The target was a mycothiol-dependent enzyme of the maleylpyruvate isomerase family, from Actinomycetes. Its binding site lay across several helices and neighboring loops, mixing aromatic surfaces with charged residues and histidines.

Target sequence, possibly a single domain: MPDPMAPGAKTKYLDTSAPLTESIGELTAEQWAGQSACPGWSRADVVLHLIDTQREFFARHGMRLGPPPDAGNPAAAWRDHRGNVADLLSDPDVAGLRFEGWFGPTSVGSTLNDFYGFDMLVHGWDILAGTGADRVFSDSEMDELDAAIAGFGDQLYTDGICQGPLAAPANADRQTRILAQLGRRG

Starting minibinder, 65 residues: SKFKGYDIGVVMPDLAYLLNENGPSENVEEAKKIFMTGDDDALIAYLREHFPPEVVEKYRRIVSR

The predicted pose of the binder on its target:
Amino acid sequence: MPDPMAPGAKTKYLDTSAPLTESIGELTAEQWAGQSACPGWSRADVVLHLIDTQREFFARHGMRLGPPPDAGNPAAAWRDHRGNVADLLSDPDVAGLRFEGWFGPTSVGSTLNDFYGFDMLVHGWDILAGTGADRVFSDSEMDELDAAIAGFGDQLYTDGICQGPLAAPANADRQTRILAQLGRRG
Amino acid sequence: SKFKGYDIGVVMPDLAYLLNENGPSENVEEAKKIFMTGDDDALIAYLREHFPPEVVEKYRRIVSR
């Protein structure tokens, strides 16, 4: 069950996605076409992947997000997607829809934020890597990443799920250590 | 798979949906347990034996996205 002191599903989704949304607004066409931290994937590929996987999640629960994204304009596609998700989550029958999840009974809102939110945080870093801009996780974001990593456990490193872990330098800061656990050289 | 190795947050909810739709809860729980070991060959063998034939291919699509 959700922590009664925790924000609602819409607020959480918007908070988690805000740094990604801001970063996307600053990318040049060359950067969009350029390689992300995910080998073989452009920055546009990563953003369109986030959109597509979230759309598939909602579709499985009978929920509509409107027309498919325009791959030719990934910044607009993301902004439209984020707005459409926020609009869906405004309906408590959507956010609160119950089903049997991986760890037992859960809701659409909790699943989106606990699992897809993790990917939004990590891929937000993947998109900015190599652009000259820094994605610096807050303490709260690092706490969330740590909790998710602990909850996923060793399956993170199952064949083809997550690269890594990498060895972190002996005096690495917290963010560098988290990224190394996720196969990223931060 | 083009995105292989970079998404875990998607895999677990997609796999839970696939399993819950296709088998009784005891088989679902065993499949989840095997997934947690990281032994993909053991999981595929279990899915082949205890779930409808299309589940292995759907599983492969989930983990190779």

The binder met this site mainly through its N-terminal loop and first two helices. Each variant was made from the best design so far, called the parent. All structures and outcomes came from comparing computed models, and none was measured.

## Variant 1: Asp14 and Gly38

In p.Asp14Ser/p.Gly38Asp, the binder gave up an aspartate that formed a salt bridge with target Arg60 and a hydrogen bond with Tyr116, and a loop glycine that grazed target Thr158. The variant behaved in prediction as a severely compromised binder and was discarded. It could not be placed reliably. The missing salt bridge may have mattered, but either replacement could have been responsible.

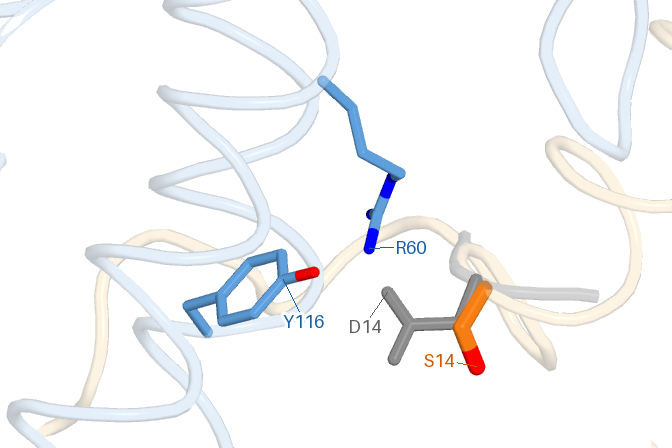
Replacement p.Asp14Ser overlaid on the parent's pose, with the old side chain gray, the new one orange, and target Arg60 and Tyr116 blue. Throughout, dashed lines are the polar contacts of just the one model drawn; only those that persist from model to model count as bonds in the text.

## Variant 2: Phenylalanine for Lys32

The replacement p.Lys32Phe removed a second-helix lysine that lay against target Trp102 and hydrogen-bonded to its backbone. The binder ended up with far worse predicted binding, and the parent stood. No dependable pose emerged, though a phenyl ring could not have supplied that hydrogen bond.

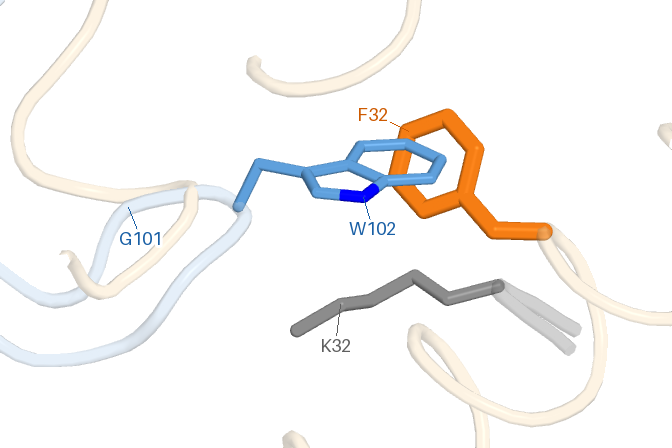
Replacement p.Lys32Phe overlaid on the parent's pose, beside target Gly101 and Trp102.

## Variant 3: Alanine for Lys32

With p.Lys32Ala, the same partner of target Trp102 was cut back to a methyl group. Placed in the parent, it shifted predicted binding very unfavorably and was rejected. Alanine still touched Trp102, but the hydrogen bond was gone, and binder Gly5 and Tyr6 lost hold of target Gln163. The failure of both a large and a small nonpolar residue suggested that lysine's long reach and polar tip mattered.

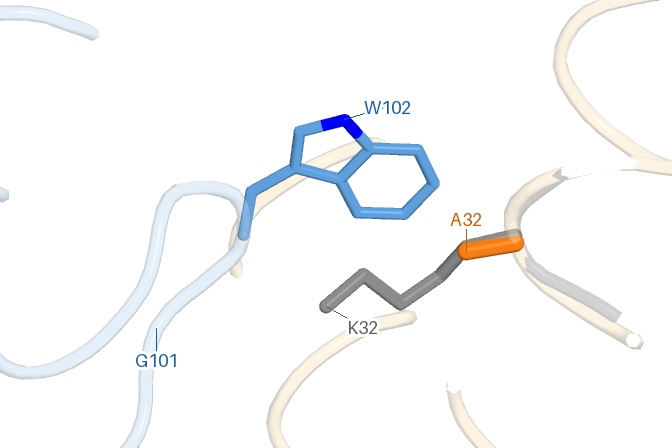
Replacement p.Lys32Ala beside target Gly101 and Trp102.

## Variant 4: Ile8 and Tyr17

The pair p.Ile8Phe/p.Tyr17Trp enlarged two first-helix residues. Ile8 had nestled among target Phe118, Phe152, Leu156 and Ile161, while Tyr17 rested on target Arg60. The modeled complex suggested essentially unchanged binding, so the parent remained. Phe8 retained only target Phe152 and Leu156, whereas Trp17 reached target His61 as well as Arg60. Losses and gains may have canceled.

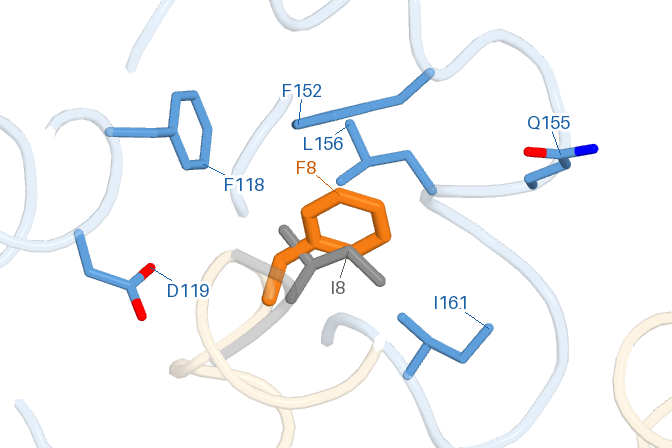
Replacement p.Ile8Phe among target Phe118, Phe152, Leu156 and Ile161.

## Variant 5: Phe3

The replacement p.Phe3Leu exchanged a loop ring lying against target Cys38, Trp41 and His49 for a smaller, branched side chain. This variant was one to keep: predicted to bind better, it became the parent. Leucine touched the same residues. Elsewhere, the backbone of binder Pro13 gained a hydrogen bond to target Arg60, and binder Asp14 drew away from the like-charged target Glu56, although some packing was lost. Leucine may have let the helix settle more favorably.

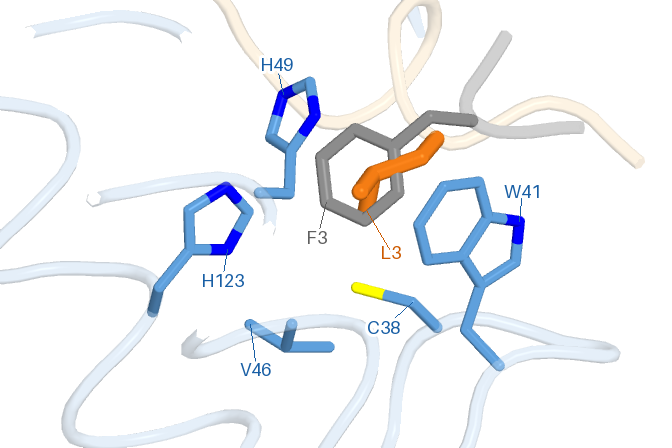
Replacement p.Phe3Leu against target Cys38, Trp41 and His49.

## Variant 6: Leu3 and Asp14

In p.Leu3Lys/p.Asp14Pro, a charge replaced the leucine beside target Cys38, Trp41 and His49, and proline replaced the aspartate bonded to target Arg60 and Tyr116. The variant behaved as a greatly weakened binder in the model and was set aside. Its placement was uncertain. Charging a packed position and putting proline in a helix were both plausible causes.

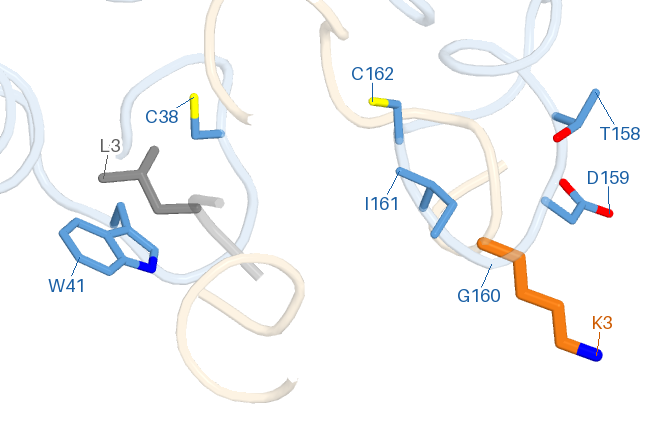
Replacement p.Leu3Lys overlaid on the parent's pose, near target Cys38, Trp41 and Ile161.

## Variant 7: Gly9

The replacement p.Gly9Phe added a ring where the binder's backbone hydrogen-bonded to target Asp119. Predicted binding ended up worse, and glycine stayed. Phe9 reached target Phe118, Phe152 and Leu156, but its backbone bond disappeared, the binder shifted, and the N-terminal loop lost contacts with target Cys38, Trp41 and Gln163. Glycine probably allowed a close approach that the ring obstructed.

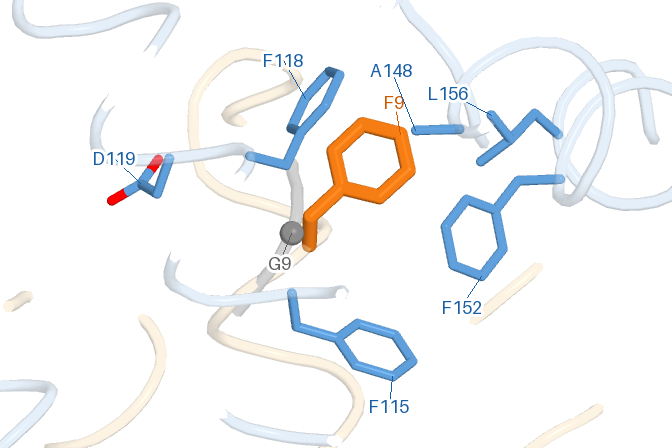
Replacement p.Gly9Phe among target Phe118, Asp119, Phe152 and Leu156.

## Variant 8: Gly5 and Tyr6

The pair p.Gly5Asn/p.Tyr6Lys altered the N-terminal loop, where Gly5 bonded backbone to backbone with target Gln163 and Tyr6 lay among target Cys38, Pro39, Gln163 and Arg184. Introduced into the parent, it moved predicted binding unfavorably and was not kept. Asn5 still bonded to the Gln163 backbone, but Lys6 traded the tyrosine's partners for target Trp41 and His123. A flexible cation was perhaps a poor substitute for the ring, though its effect was not isolated.

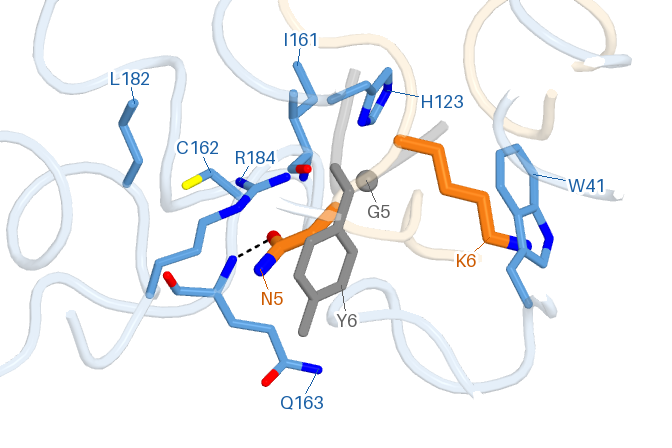
Replacements p.Gly5Asn/p.Tyr6Lys near target Trp41, His123, Gln163 and Arg184.

## Variant 9: Tyr17 and Gly38

In p.Tyr17Phe/p.Gly38Leu, the ring on target Arg60 lost its hydroxyl, and a glycine skimming target Gln155 and Thr158 gained bulk. The modeled complex suggested looser binding, leaving the parent in place. Phe17 stayed on Arg60 and Leu38 met Gln155, but the binder moved and its N-terminal loop lost contacts with target Trp41 and Gln163. The leucine may have levered it out of position.

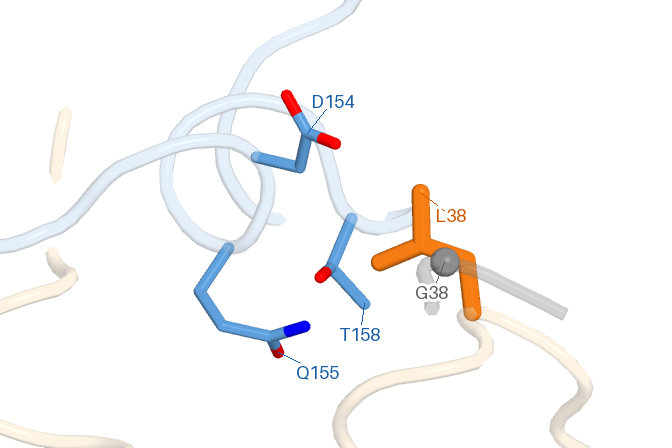
Replacement p.Gly38Leu beside target Asp154, Gln155 and Thr158.

## Variant 10: Leu3 and Asn20

The pair p.Leu3His/p.Asn20Ile replaced the leucine against target Cys38, Trp41 and His49, along with an asparagine hydrogen-bonded to the backbone of target Glu100. This variant was one to drop, with weaker predicted binding. Of the leucine's partners His3 kept only Trp41, and Ile20 touched Glu100 without bonding to it. Either loss could have accounted for the decline.

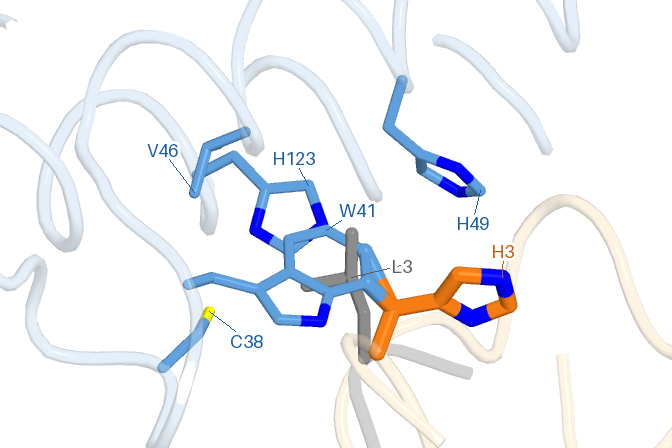
Replacement p.Leu3His near target Cys38, Trp41 and His49.

## Variant 11: Leu3 and Tyr17

With p.Leu3Ile/p.Tyr17Asp, the same leucine became its isomer, and the tyrosine on target Arg60 became an acid. The variant behaved in prediction as a binder equivalent to the parent, which was retained. Asp17 formed a salt bridge with Arg60 and a hydrogen bond with target His61, while Ile3 touched only target Trp41. Polar gains may have offset poorer loop packing.

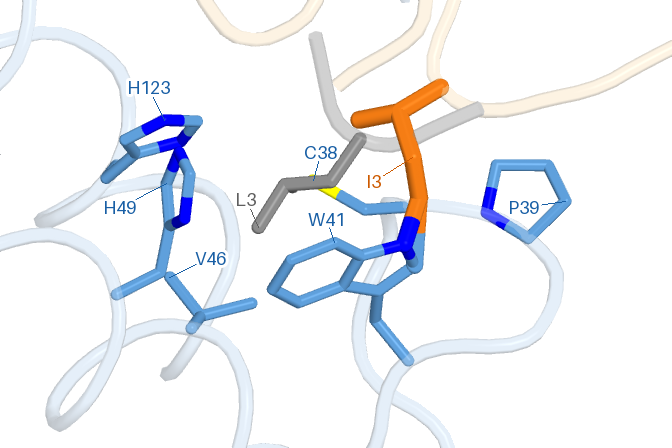
Replacement p.Leu3Ile near target Cys38, Trp41 and His49.

## Variant 12: Ser1 and Met12

In p.Ser1Tyr/p.Met12Trp, large rings replaced a serine that brushed target Trp41 and a methionine enclosed by target Trp102, Phe103, Phe115 and Phe152. The binder ended up with much poorer predicted binding and was abandoned. No trustworthy arrangement was found. Tryptophan may have overfilled the aromatic pocket, although the terminal tyrosine could not be ruled out.

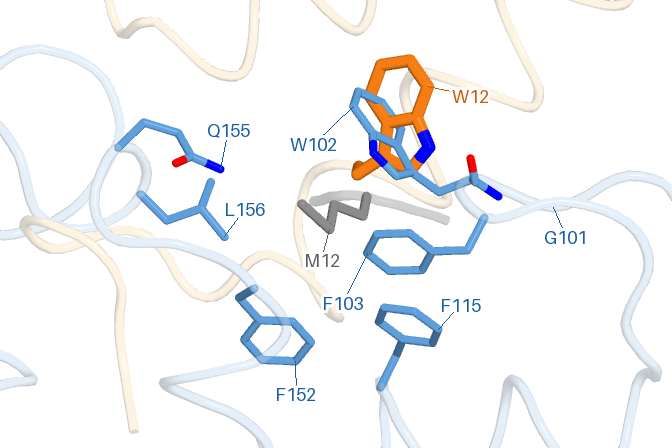
Replacement p.Met12Trp overlaid on the parent's pose, among target Trp102, Phe103, Phe115 and Phe152.

## Variant 13: Pro13 and Ser25

The pair p.Pro13Asp/p.Ser25Ala changed both interface helices. Pro13 had touched target Thr111, Phe115 and Tyr116, with its backbone bonded to target Arg60; Ser25 had no lasting contact. Placed in the parent, the pair shifted predicted binding favorably, and both replacements were carried forward. Asp13 formed a salt bridge with Arg60, hydrogen-bonded to Tyr116 and lay against target Phe57 and Phe115. These polar bonds probably outweighed contacts lost near the binder's N-terminus, though alanine might also have steadied the second helix.

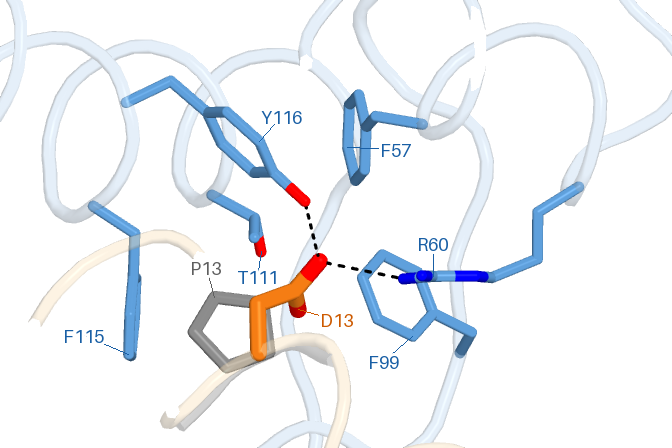
Replacement p.Pro13Asp among target Phe57, Arg60, Phe115 and Tyr116.

## Variant 14: Gly9 and Phe35

In p.Gly9Phe/p.Phe35Met, a ring replaced the glycine bonded to target Asp119, and methionine replaced a ring resting on target Trp102. The modeled complex suggested looser binding than the new parent's, and neither replacement was kept. Met35 still touched Trp102, and Phe9 met target Phe115, Phe118, Ala148 and Phe152. However, the binder shifted, and its residues 9 and 10 lost their backbone bonds to Asp119, again implying that bulk at position 9 displaced the helix.

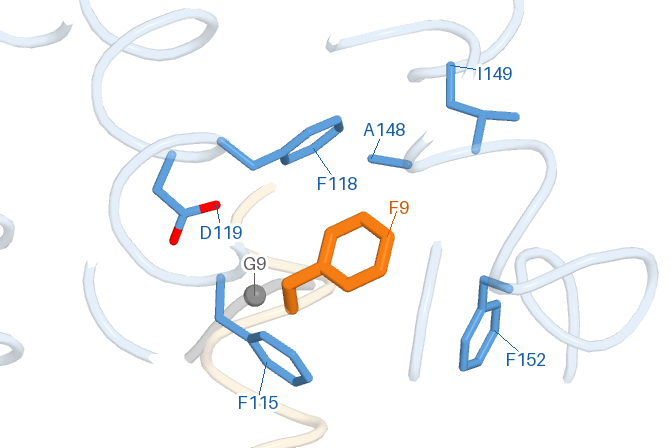
Replacement p.Gly9Phe among target Phe115, Phe118, Asp119, Ala148 and Phe152.

## Variant 15: Tyr17 and Arg65

The pair p.Tyr17His/p.Arg65Phe altered the tyrosine on target Arg60 and the terminal arginine salt-bridged to target Glu56. It brought no predicted gain or loss to speak of, and the parent stood. His17 remained on Arg60, while Phe65 found target Trp41 and His49. Aromatic packing may have compensated for the missing ion pair.

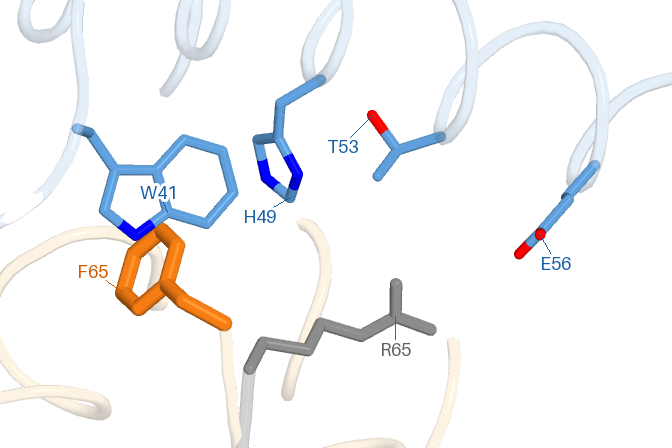
Replacement p.Arg65Phe near target Trp41, His49 and Glu56.

## Variant 16: Asp14 and Met36

With p.Asp14Leu/p.Met36Asn, the binder gave up a salt bridge to target Arg60 and a methionine touching target Trp102 and Gly153. In the model the variant behaved much like the parent, and it was not adopted. Leu14 leaned on Arg60, Asn36 hydrogen-bonded to target Gln155, and the N-terminal loop gained contacts with target Cys38 and Trp41. Binder Asp13, now also available to pair with Arg60, may have made the neighboring acid dispensable.

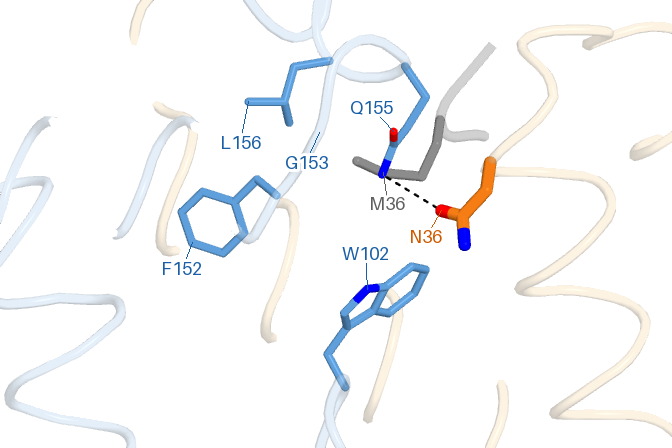
Replacement p.Met36Asn near target Trp102, Gly153 and Gln155.

## Variant 17: Met12 and Asp14

The pair p.Met12Leu/p.Asp14Glu changed the methionine among target Trp102, Phe115 and Phe152 and lengthened the acid paired with target Arg60. The binder ended up with better predicted binding and became the parent. Both new residues kept those partners, although Glu14 came close to the like charge of target Glu56. Binder Ile8 gained target Tyr157, and binder Met36 gained target Gln155. A subtly better fit was plausible, but the contacts did not clearly explain the gain or assign it to either replacement.

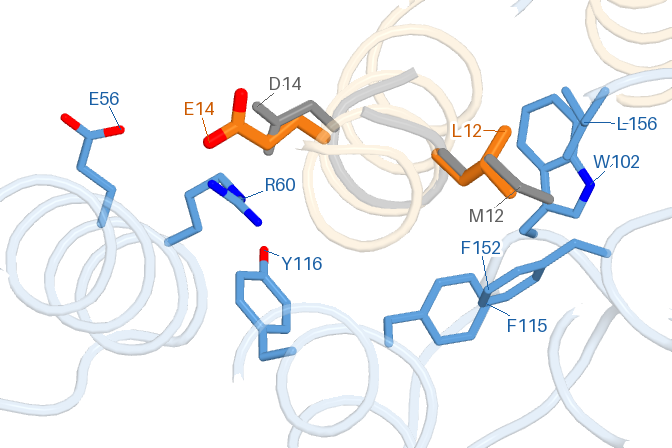
Replacements p.Met12Leu/p.Asp14Glu near target Glu56, Arg60, Trp102, Phe115 and Phe152.

## Variant 18: Tyr6 and Lys32

In p.Tyr6Asn/p.Lys32Trp, an amide replaced the ring among target Cys38, Pro39, Gln163 and Arg184, and an indole replaced the lysine bonded to target Trp102. Placed in the parent, these shifted predicted binding unfavorably and were rejected. Asn6 preserved a backbone bond to target His123 but packed against Cys38 alone. Trp32 touched Trp102 without the hydrogen bond. Both losses echoed earlier variants, and either could have contributed.

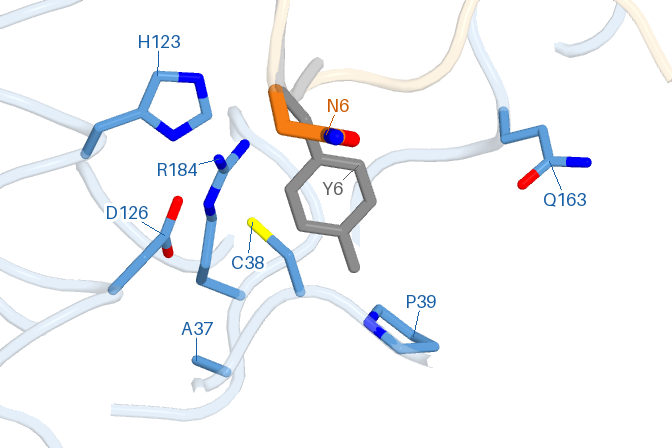
Replacement p.Tyr6Asn near target Cys38, Pro39, His123, Gln163 and Arg184.

## The resulting design and the target's preferences

The best design carried p.Phe3Leu/p.Met12Leu/p.Pro13Asp/p.Asp14Glu/p.Ser25Ala. It was predicted to bind far better than the starting design, and its interface was modeled with confidence.

Final sequence: SKLKGYDIGVVLDELAYLLNENGPAENVEEAKKIFMTGDDDALIAYLREHFPPEVVEKYRRIVSR

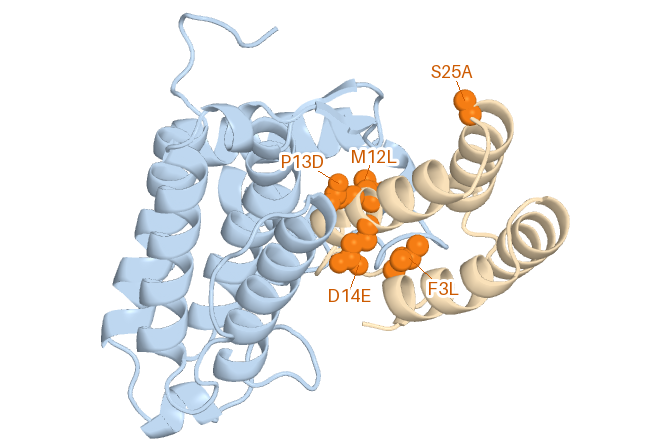
The whole final complex, with the target pale blue, the binder pale orange and side chains that differ from the start as orange spheres.

The predictions favored a first helix seated closely on the target, with binder Gly9 and Val10 offering backbone hydrogen bonds to target Asp119. Medium-sized aliphatic residues, binder Ile8 and Leu12, suited the aromatic surface formed by target Trp102, Phe115, Phe118 and Phe152. Acids at binder positions 13 and 14 complemented target Arg60, while position 17 appeared tolerant of varied side chains.

On either side of that helix, the models favored binder Lys32, bonded to the backbone of target Trp102, and binder Tyr6, packed between the target loops bearing Pro39 and Arg184. Leucine was preferred to phenylalanine at binder position 3, although its partners changed and it finally rested on target Ile161. Binder Asp7 hydrogen-bonded to target His49 and His123 but was never varied.

The predictions argued most directly against a bulky ring at binder position 9 and nonpolar replacements for Lys32. Less certainly, because the replacements came in pairs, they disfavored losing the ring at 6, polar residues at 3, tryptophan at 12, serine or proline at 14, and side chains at 38. Added packing was not favored when it displaced the binder and broke backbone hydrogen bonds.